The target, a DUF1798 family protein from Bacillaceae: MLSDDNRQLKEVTGALLQKNEEAFHYFEKYCVDEMTADFHKDVKPFADEVKRLADLWMLKTELFIREQRPKYLHRSQLEDAYENLQAQSVACFQKDTKRKAFIERNKSIKYTLEILLAALEKPLE

The starting design, a 65-residue minibinder: NLDDFAARYAKQASGDDPDLYEKIYSFIKERLKKMKEKGLSKKERRREKIKIYFEIFEILDEERQ

Backbone model:
């Protein structure tokens, strides 16, 4: 039976997966298709929401790692995803964002979040 | 160039408000100067730039109300 903390971590991890996918769509819209984003209407609200979710996620993930010590998750991977989510949330609107680097960070975020979800679905042993 | 970054971001964030532009530009320039003096690694500089993005959002929230 999963704890309430684990359920909440699953929920915020899923929300960040959705935000990571949204960032990719914004990248295609504003960097590839070269549309112009509004800083106050588009950029700031999205980046603020990603940061709010990422901060909550990082706090809950630190507790999970400390308590459960999952074998295939390292703190450095989680810290990288935390930082990359914030970077992606602003970079997806910037016309000079390097496509290859953006896509690699997007994949890295997705990989780390999916490993965490898998770890949360396994029963404690 | 670091001066280009400070000017571009200050312009985006301030819109048509010249006093807000100067406040944001000065804030970014001060932080970039401190980063240069510290001799940060590439990864550390990226981390500090991300912090600057979000600290500007806090300044904007304060100026809004």

The site lay mostly on the target's helices. It included a nonpolar surface formed by Phe39, Ala47, Ala87 and Val90, along with polar and charged residues such as His40, Lys44, Lys51, Glu83 and Gln86 and the loop residues Gln94 and Asp96. The binder faced it with helices 1 and 3. All structures and binding outcomes described here were computed, not measured.

Round 1 combined A13Y in helix 1 with R46L and F54D in helix 3, and was predicted to destabilize the complex severely. In the starting design, Ala13 rested on the target's Phe39 and made a backbone hydrogen bond to His40, Arg46 hydrogen-bonded to the target's Asn84, and Phe54 lay against its Ala47, Lys51 and Gln86. The variant had no reliable pose. Replacing a packed ring with a carboxylate was plausibly costly, but the three effects could not be separated.

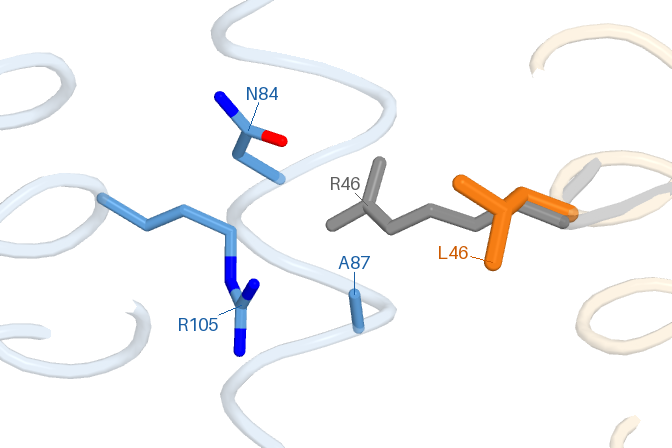
R46L laid onto the earlier pose near the target's Asn84, Ala87 and Arg105, with the old side chain gray, the new one orange and target residues blue. Throughout, dashed lines are the polar contacts of just the one model drawn; some don't hold up in repeat predictions, and the text doesn't count them.

Round 2 tried Y53L alone, which was predicted to be strongly destabilizing. The binder's Tyr53 had packed against the target's Val90 and hydrogen-bonded to Gln94, and with leucine the binder could not be placed with confidence. Leucine kept the hydrophobic character but gave up both the flat ring and the hydroxyl, either of which might have mattered.

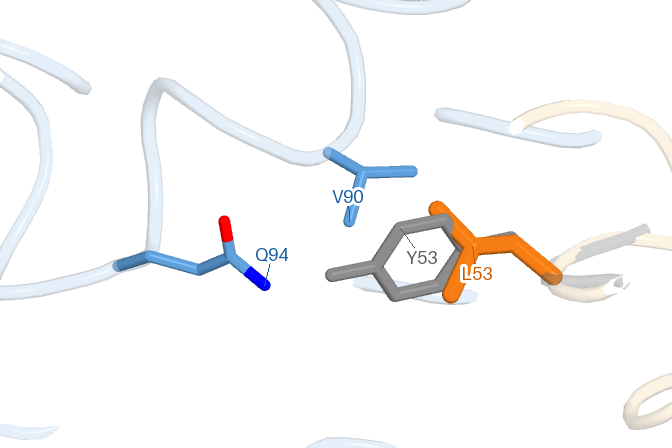
Y53L beside the target's Val90 and Gln94.

In round 3, R8K, A13N and R47K together were predicted to destabilize the complex. Lys8 gained a salt bridge to the target's Asp96, while Lys47 only packed against Glu83, whose salt bridge passed to the binder's Arg46. Asn13 kept neither of alanine's contacts, and the binder's Tyr9 and Gln12 also came away from the target's Phe39. This loosening of helix 1 may have outweighed the gains.

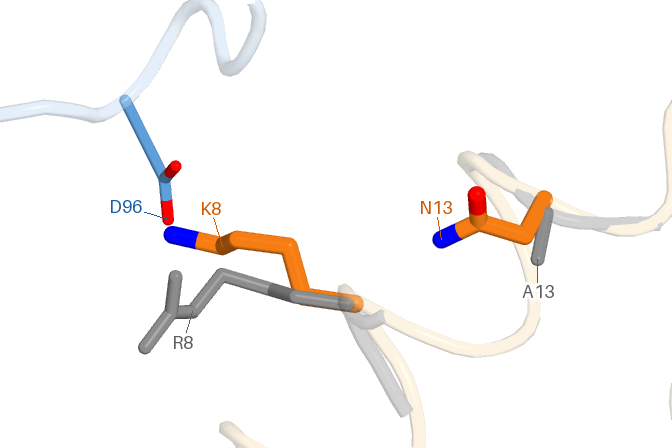
A13N and R8K with the target's Asp96, the old binder laid onto the new pose.

Round 4 made R47Y, F57R and R64Y, all in helix 3. The prediction was a large destabilization, with no dependable pose. The binder's Phe57 had sat among the target's Phe39, Lys44 and Ala47, so arginine there would bring a positive charge into nonpolar packing beside a lysine. Tyrosine at 47 also removed the salt bridge to the target's Glu83. Any relief from taking the binder's Arg64 away from the target's Lys44 evidently did not compensate.

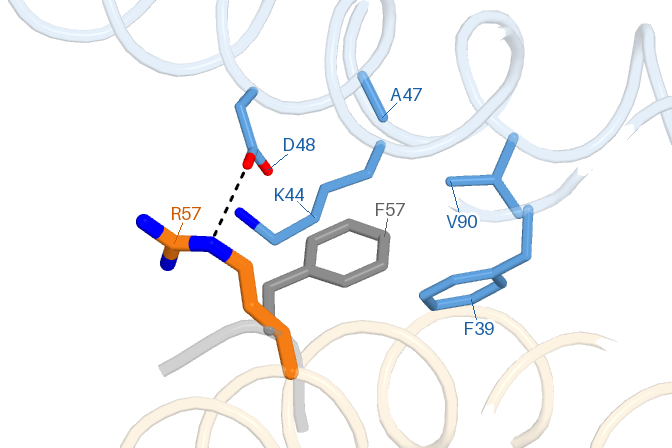
F57R among the target's Phe39, Lys44, Ala47, Asp48 and Val90.

A13G and R47H, paired in round 5, were predicted to destabilize the complex greatly. Glycine removed the methyl group that touched the target's Phe39, and histidine, short and mostly neutral, was a poor replacement for arginine opposite Glu83. Without a trustworthy pose, neither explanation could be checked.

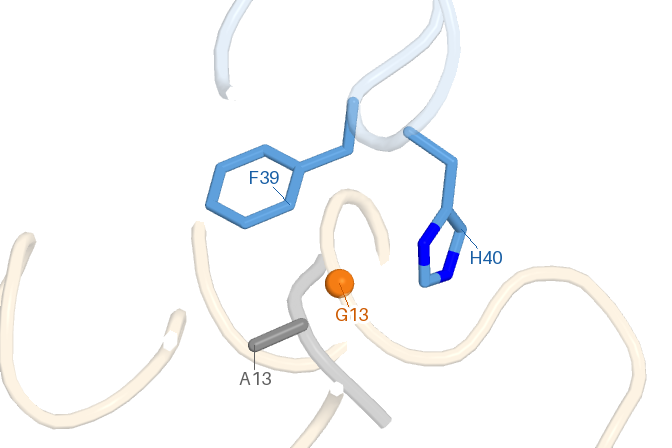
A13G next to the target's Phe39 and His40.

Round 6 changed the same positions with A13E and R47Y, for another large predicted destabilization and no settled pose. Glutamate put a longer, charged side chain where alanine had met the target's Phe39, and tyrosine could not form the ion pair with Glu83. Either could have been responsible.

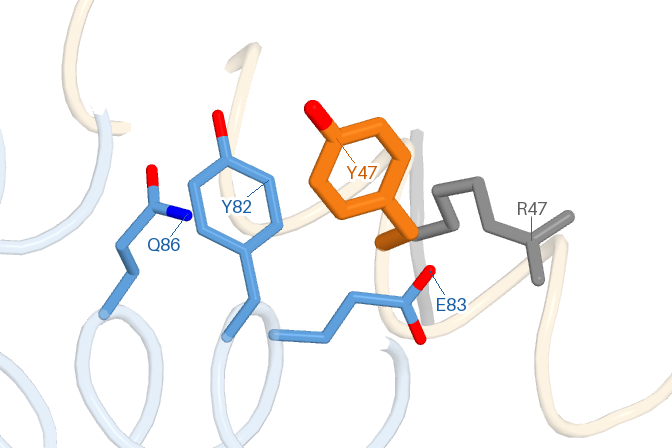
R47Y near the target's Tyr82, Glu83 and Gln86.

For round 7, A13F and Y53R were predicted to leave the complex far less stable, and the binder's placement was again uncertain. Phenylalanine may have been too bulky where the binder's backbone approached the target's His40, while arginine replaced the ring over Val90 with a flexible, charged chain.

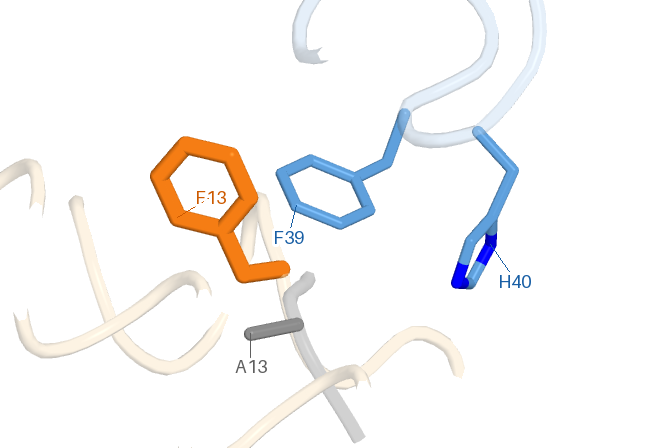
A13F beside the target's Phe39 and His40.

Round 8 made the single substitution Y53F, which was predicted to stabilize the complex. The hydrogen bond to the target's Gln94 disappeared, and Phe53 instead packed against Phe39, Val90 and Gln94. The binder's Phe54 gained contact with the target's Val90 and its Ile56 with Phe39, although Tyr9 drew back from Phe39. Set beside the leucine result, this suggested that position 53 needed the aromatic ring and that shedding the hydroxyl let it settle into the nonpolar surface. The variant became the best design so far.

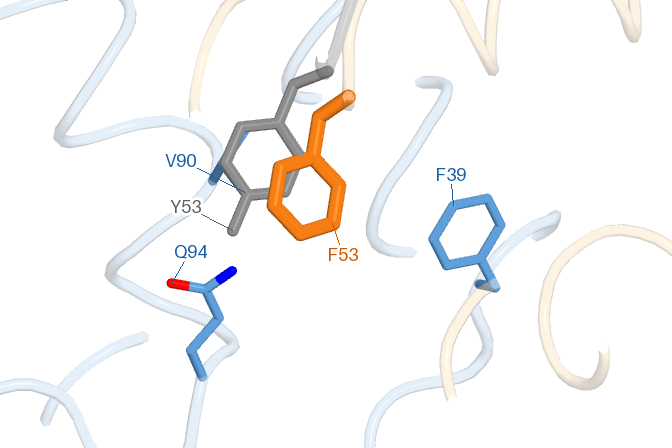
Y53F with the target's Phe39, Val90 and Gln94.

Round 9 added I50L and F54L to that design and was predicted to be destabilizing. Leu50 touched the target's Gln86 and Ala87 just as isoleucine had. Leu54, however, kept only Lys51, whereas phenylalanine had also reached Ala47, Gln86 and Val90. The lost contacts pointed to position 54, though the pair was not separated.

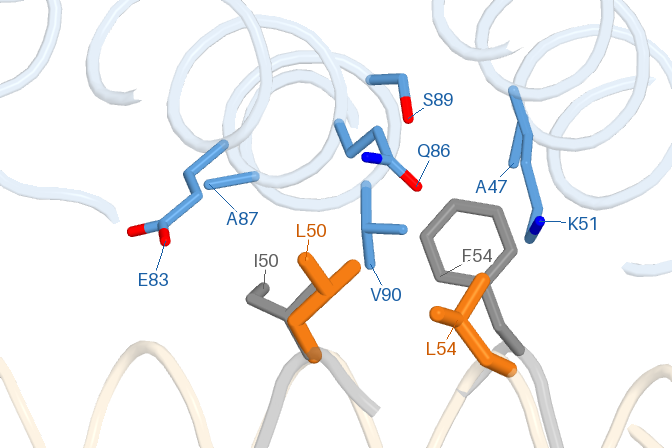
F54L and I50L against the target's Ala47, Lys51, Gln86, Ala87 and Val90.

N1S, in round 10, was predicted to leave stability essentially unchanged. Neither asparagine nor serine at the binder's N-terminus made lasting contact with the target, and the substitution was not kept.

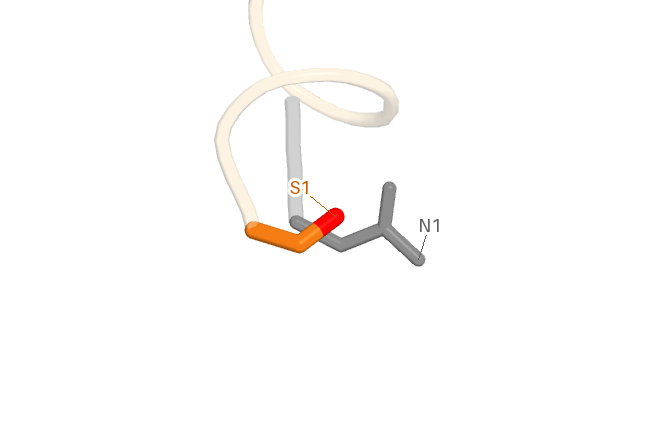
N1S, with no target residue close enough to be drawn.

In round 11, S14W and L60I were predicted to destabilize the complex sharply. The binder's Ser14 had only grazed the target's His40, while Leu60 had fitted against Phe39, His40 and Lys44. Tryptophan could have crowded this end of the interface, or the beta-branched isoleucine could have fitted it poorly. No credible pose emerged to distinguish the two.

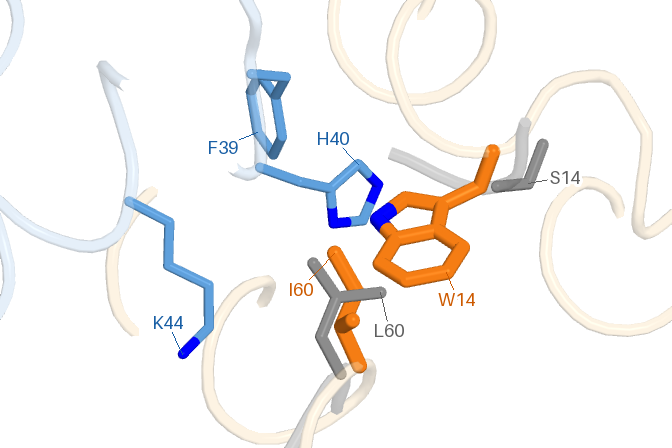
L60I and S14W laid onto the earlier pose by the target's Phe39, His40 and Lys44.

Round 12 tested A13G alone, and a large destabilization was predicted. Gly13 retained the backbone hydrogen bond to the target's His40 but lost the packing on Phe39. Elsewhere, the binder's Phe54 left the target's Val90 and its Tyr9 gained a hydrogen bond to Gln94. The missing methyl and glycine's low helix propensity may both have mattered in this design, although the contact changes looked modest for so large an effect.

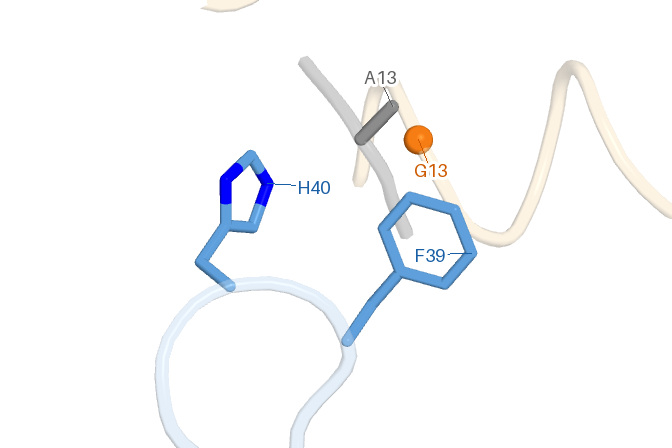
A13G facing the target's Phe39 and His40.

Round 13 brought together Y9L and I50M, which were predicted to stabilize the complex. Tyr9 had been only brushing the target's Phe39 and Gln94, whereas Leu9 packed properly against Phe39. Met50 kept isoleucine's contacts with the target's Gln86 and Ala87, and the binder's Phe57 gained contact with Val90. Fuller coverage of the nonpolar surface was a likely cause, but neither substitution could claim it alone. Both were carried forward in the new best design so far.

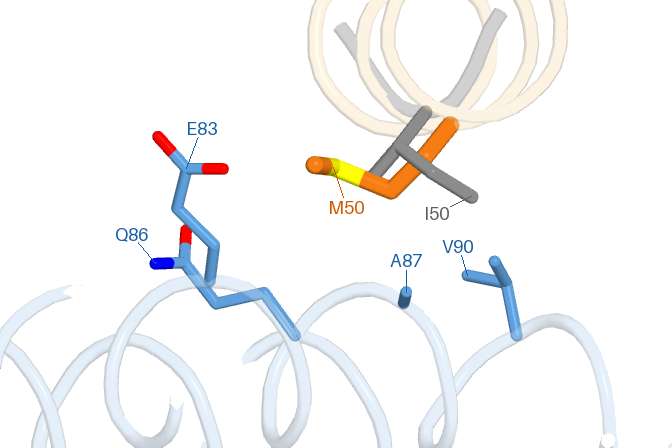
I50M near the target's Glu83, Gln86, Ala87 and Val90.

With Q12E in round 14, predicted stability stayed about level. Glu12 lay on the target's Phe39 as glutamine had and added a backbone hydrogen bond to His40. That extra bond brought no evident benefit, so Gln12 was retained.

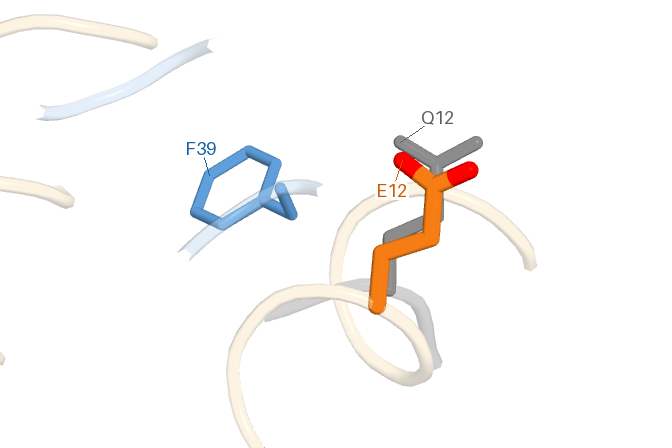
Q12E against the target's Phe39.

Round 15 combined N1S, L2D and M50T and was predicted to stabilize the complex. Binder positions 1 and 2 stayed clear of the target, and Thr50 touched the same Gln86 and Ala87 as methionine, so the contacts did not explain the gain. Serine and aspartate often favor the start of a helix, and a small polar residue might suit the spot beside Gln86, but these remained conjectures, and N1S alone had earlier been neutral. All three substitutions entered the best design so far.

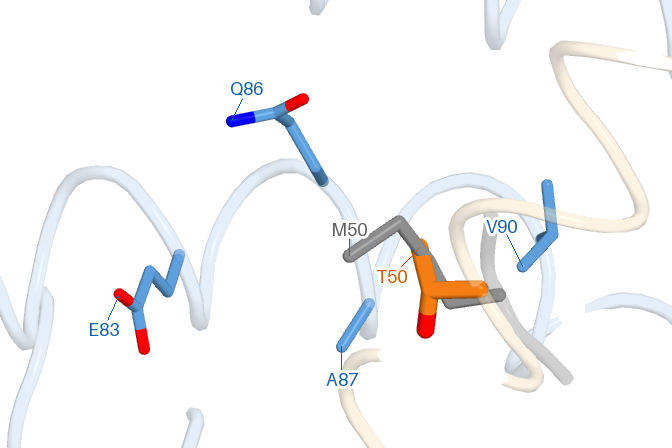
M50T by the target's Glu83, Gln86, Ala87 and Val90.

R8K, Q12E and A13G followed in round 16 and were predicted neither to stabilize nor to destabilize the complex appreciably. In the best design so far, Arg8 formed a salt bridge with the target's Asp96 and Gln12 a hydrogen bond with Gln94. Both were lost, as was the packing of position 13 on the target's Phe39, while Glu12 and Gly13 made backbone hydrogen bonds to His40. Glycine was tolerated here, unlike in round 12, perhaps because Leu9 or Glu12 now helped hold helix 1. The set was not adopted.

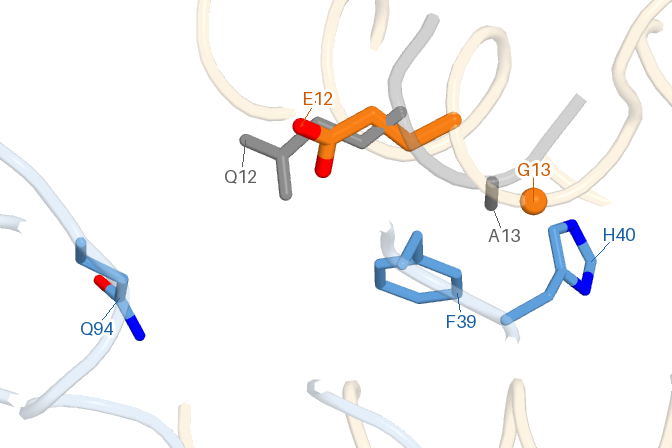
Q12E and A13G with the target's Phe39, His40 and Gln94.

Round 17 made F54I alone, a substitution predicted to destabilize the complex. Ile54 held on to the target's Lys51 but lost Ala47 and Gln86. New contacts from the binder's Gln12 to the target's His40 and from its Arg46 to Ala87 did not make up for this. The result echoed Leu54 and suggested that these aliphatic side chains were too small to span the surface covered by the ring.

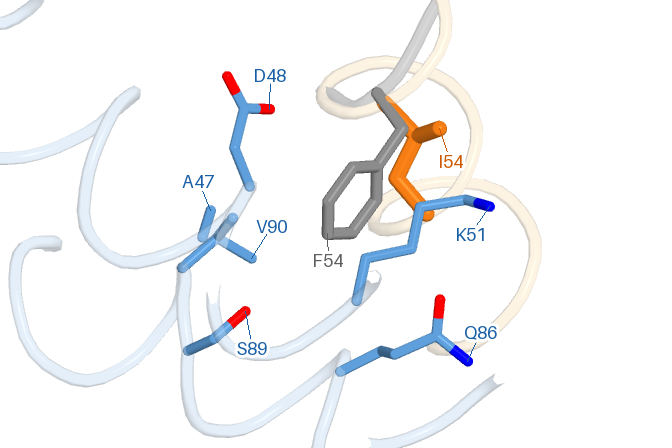
F54I among the target's Ala47, Lys51, Gln86 and Val90.

In round 18, R8K and Q12E left the predicted stability much as it was, and neither was kept. The links to the target's Asp96 and Gln94 were again lost, while Glu12 stayed on Phe39 and made its backbone bond to His40. These polar contacts therefore appeared dispensable or interchangeable. Comparison with round 16 also indicated that A13G cost little in this setting.

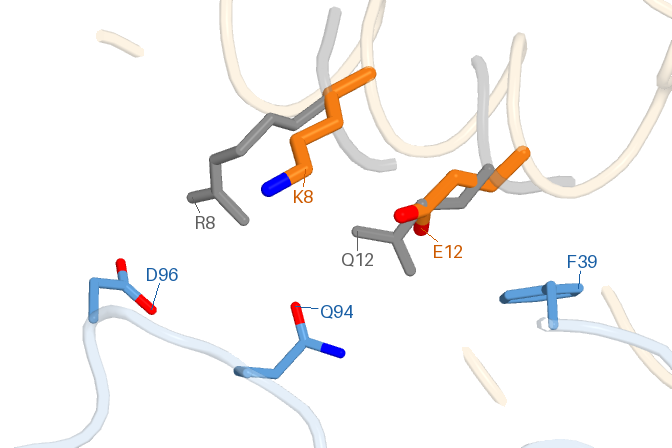
Q12E and R8K near the target's Phe39, Gln94 and Asp96.

Round 19 introduced F53Q, F54I and D61R, which were predicted to destabilize the complex heavily. No reliable pose was found. The rings at 53 and 54 were removed together, and arginine at 61 would turn a salt bridge with the target's Lys44 into a meeting of like charges, even though it might pair with Asp48. Of these, only F54I had been tested alone, with a smaller loss.

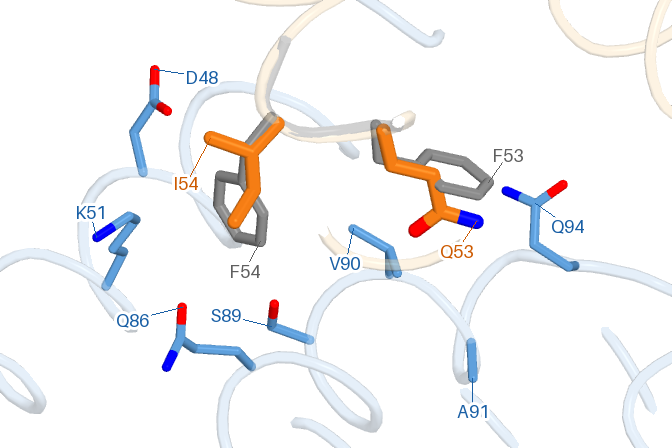
F54I and F53Q laid onto the earlier pose near the target's Lys51, Gln86, Val90 and Gln94.

The best design overall came from round 15 and differed from the start by N1S, L2D, Y9L, I50T and Y53F. It was predicted to form a far more stable complex, with a confidently modelled interface.

Its sequence: SDDDFAARLAKQASGDDPDLYEKIYSFIKERLKKMKEKGLSKKERRREKTKIFFEIFEILDEERQ

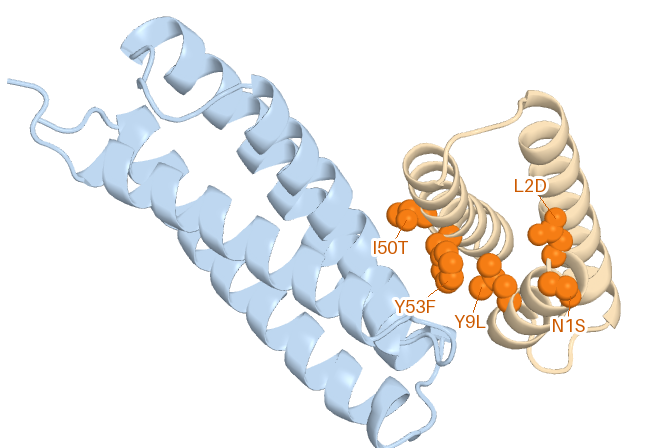
The final complex, with the target pale blue, the binder pale orange and the side chains that differ from the start as orange spheres.

The predictions favored a binder that covered the target's Phe39, Ala47 and Val90 with aromatic rings from helix 3. Phenylalanine did better than tyrosine or leucine at binder position 53, and better than isoleucine at 54. Phe57 sat in the same cluster, and Leu9, Gln12, Ala13, Ile56 and Leu60 completed the packing around the target's Phe39. Alanine was the safest choice at 13, since glycine was tolerated only in a later design and every variant with a larger residue there fared worse, always alongside other substitutions. Position 50 kept its contacts with several side chains and ended as threonine.

Around that core, the favored design paired Arg47 with the target's Glu83, Asp61 with Lys44 and Lys43 with Asp80, though none was tested alone, while the polar contacts of Arg8 and Gln12 could be traded away. The predictions argued against shrinking the rings at 53 and 54 and, less directly, against placing charges in the aromatic cluster or adding bulk where helix 1 met the target's His40.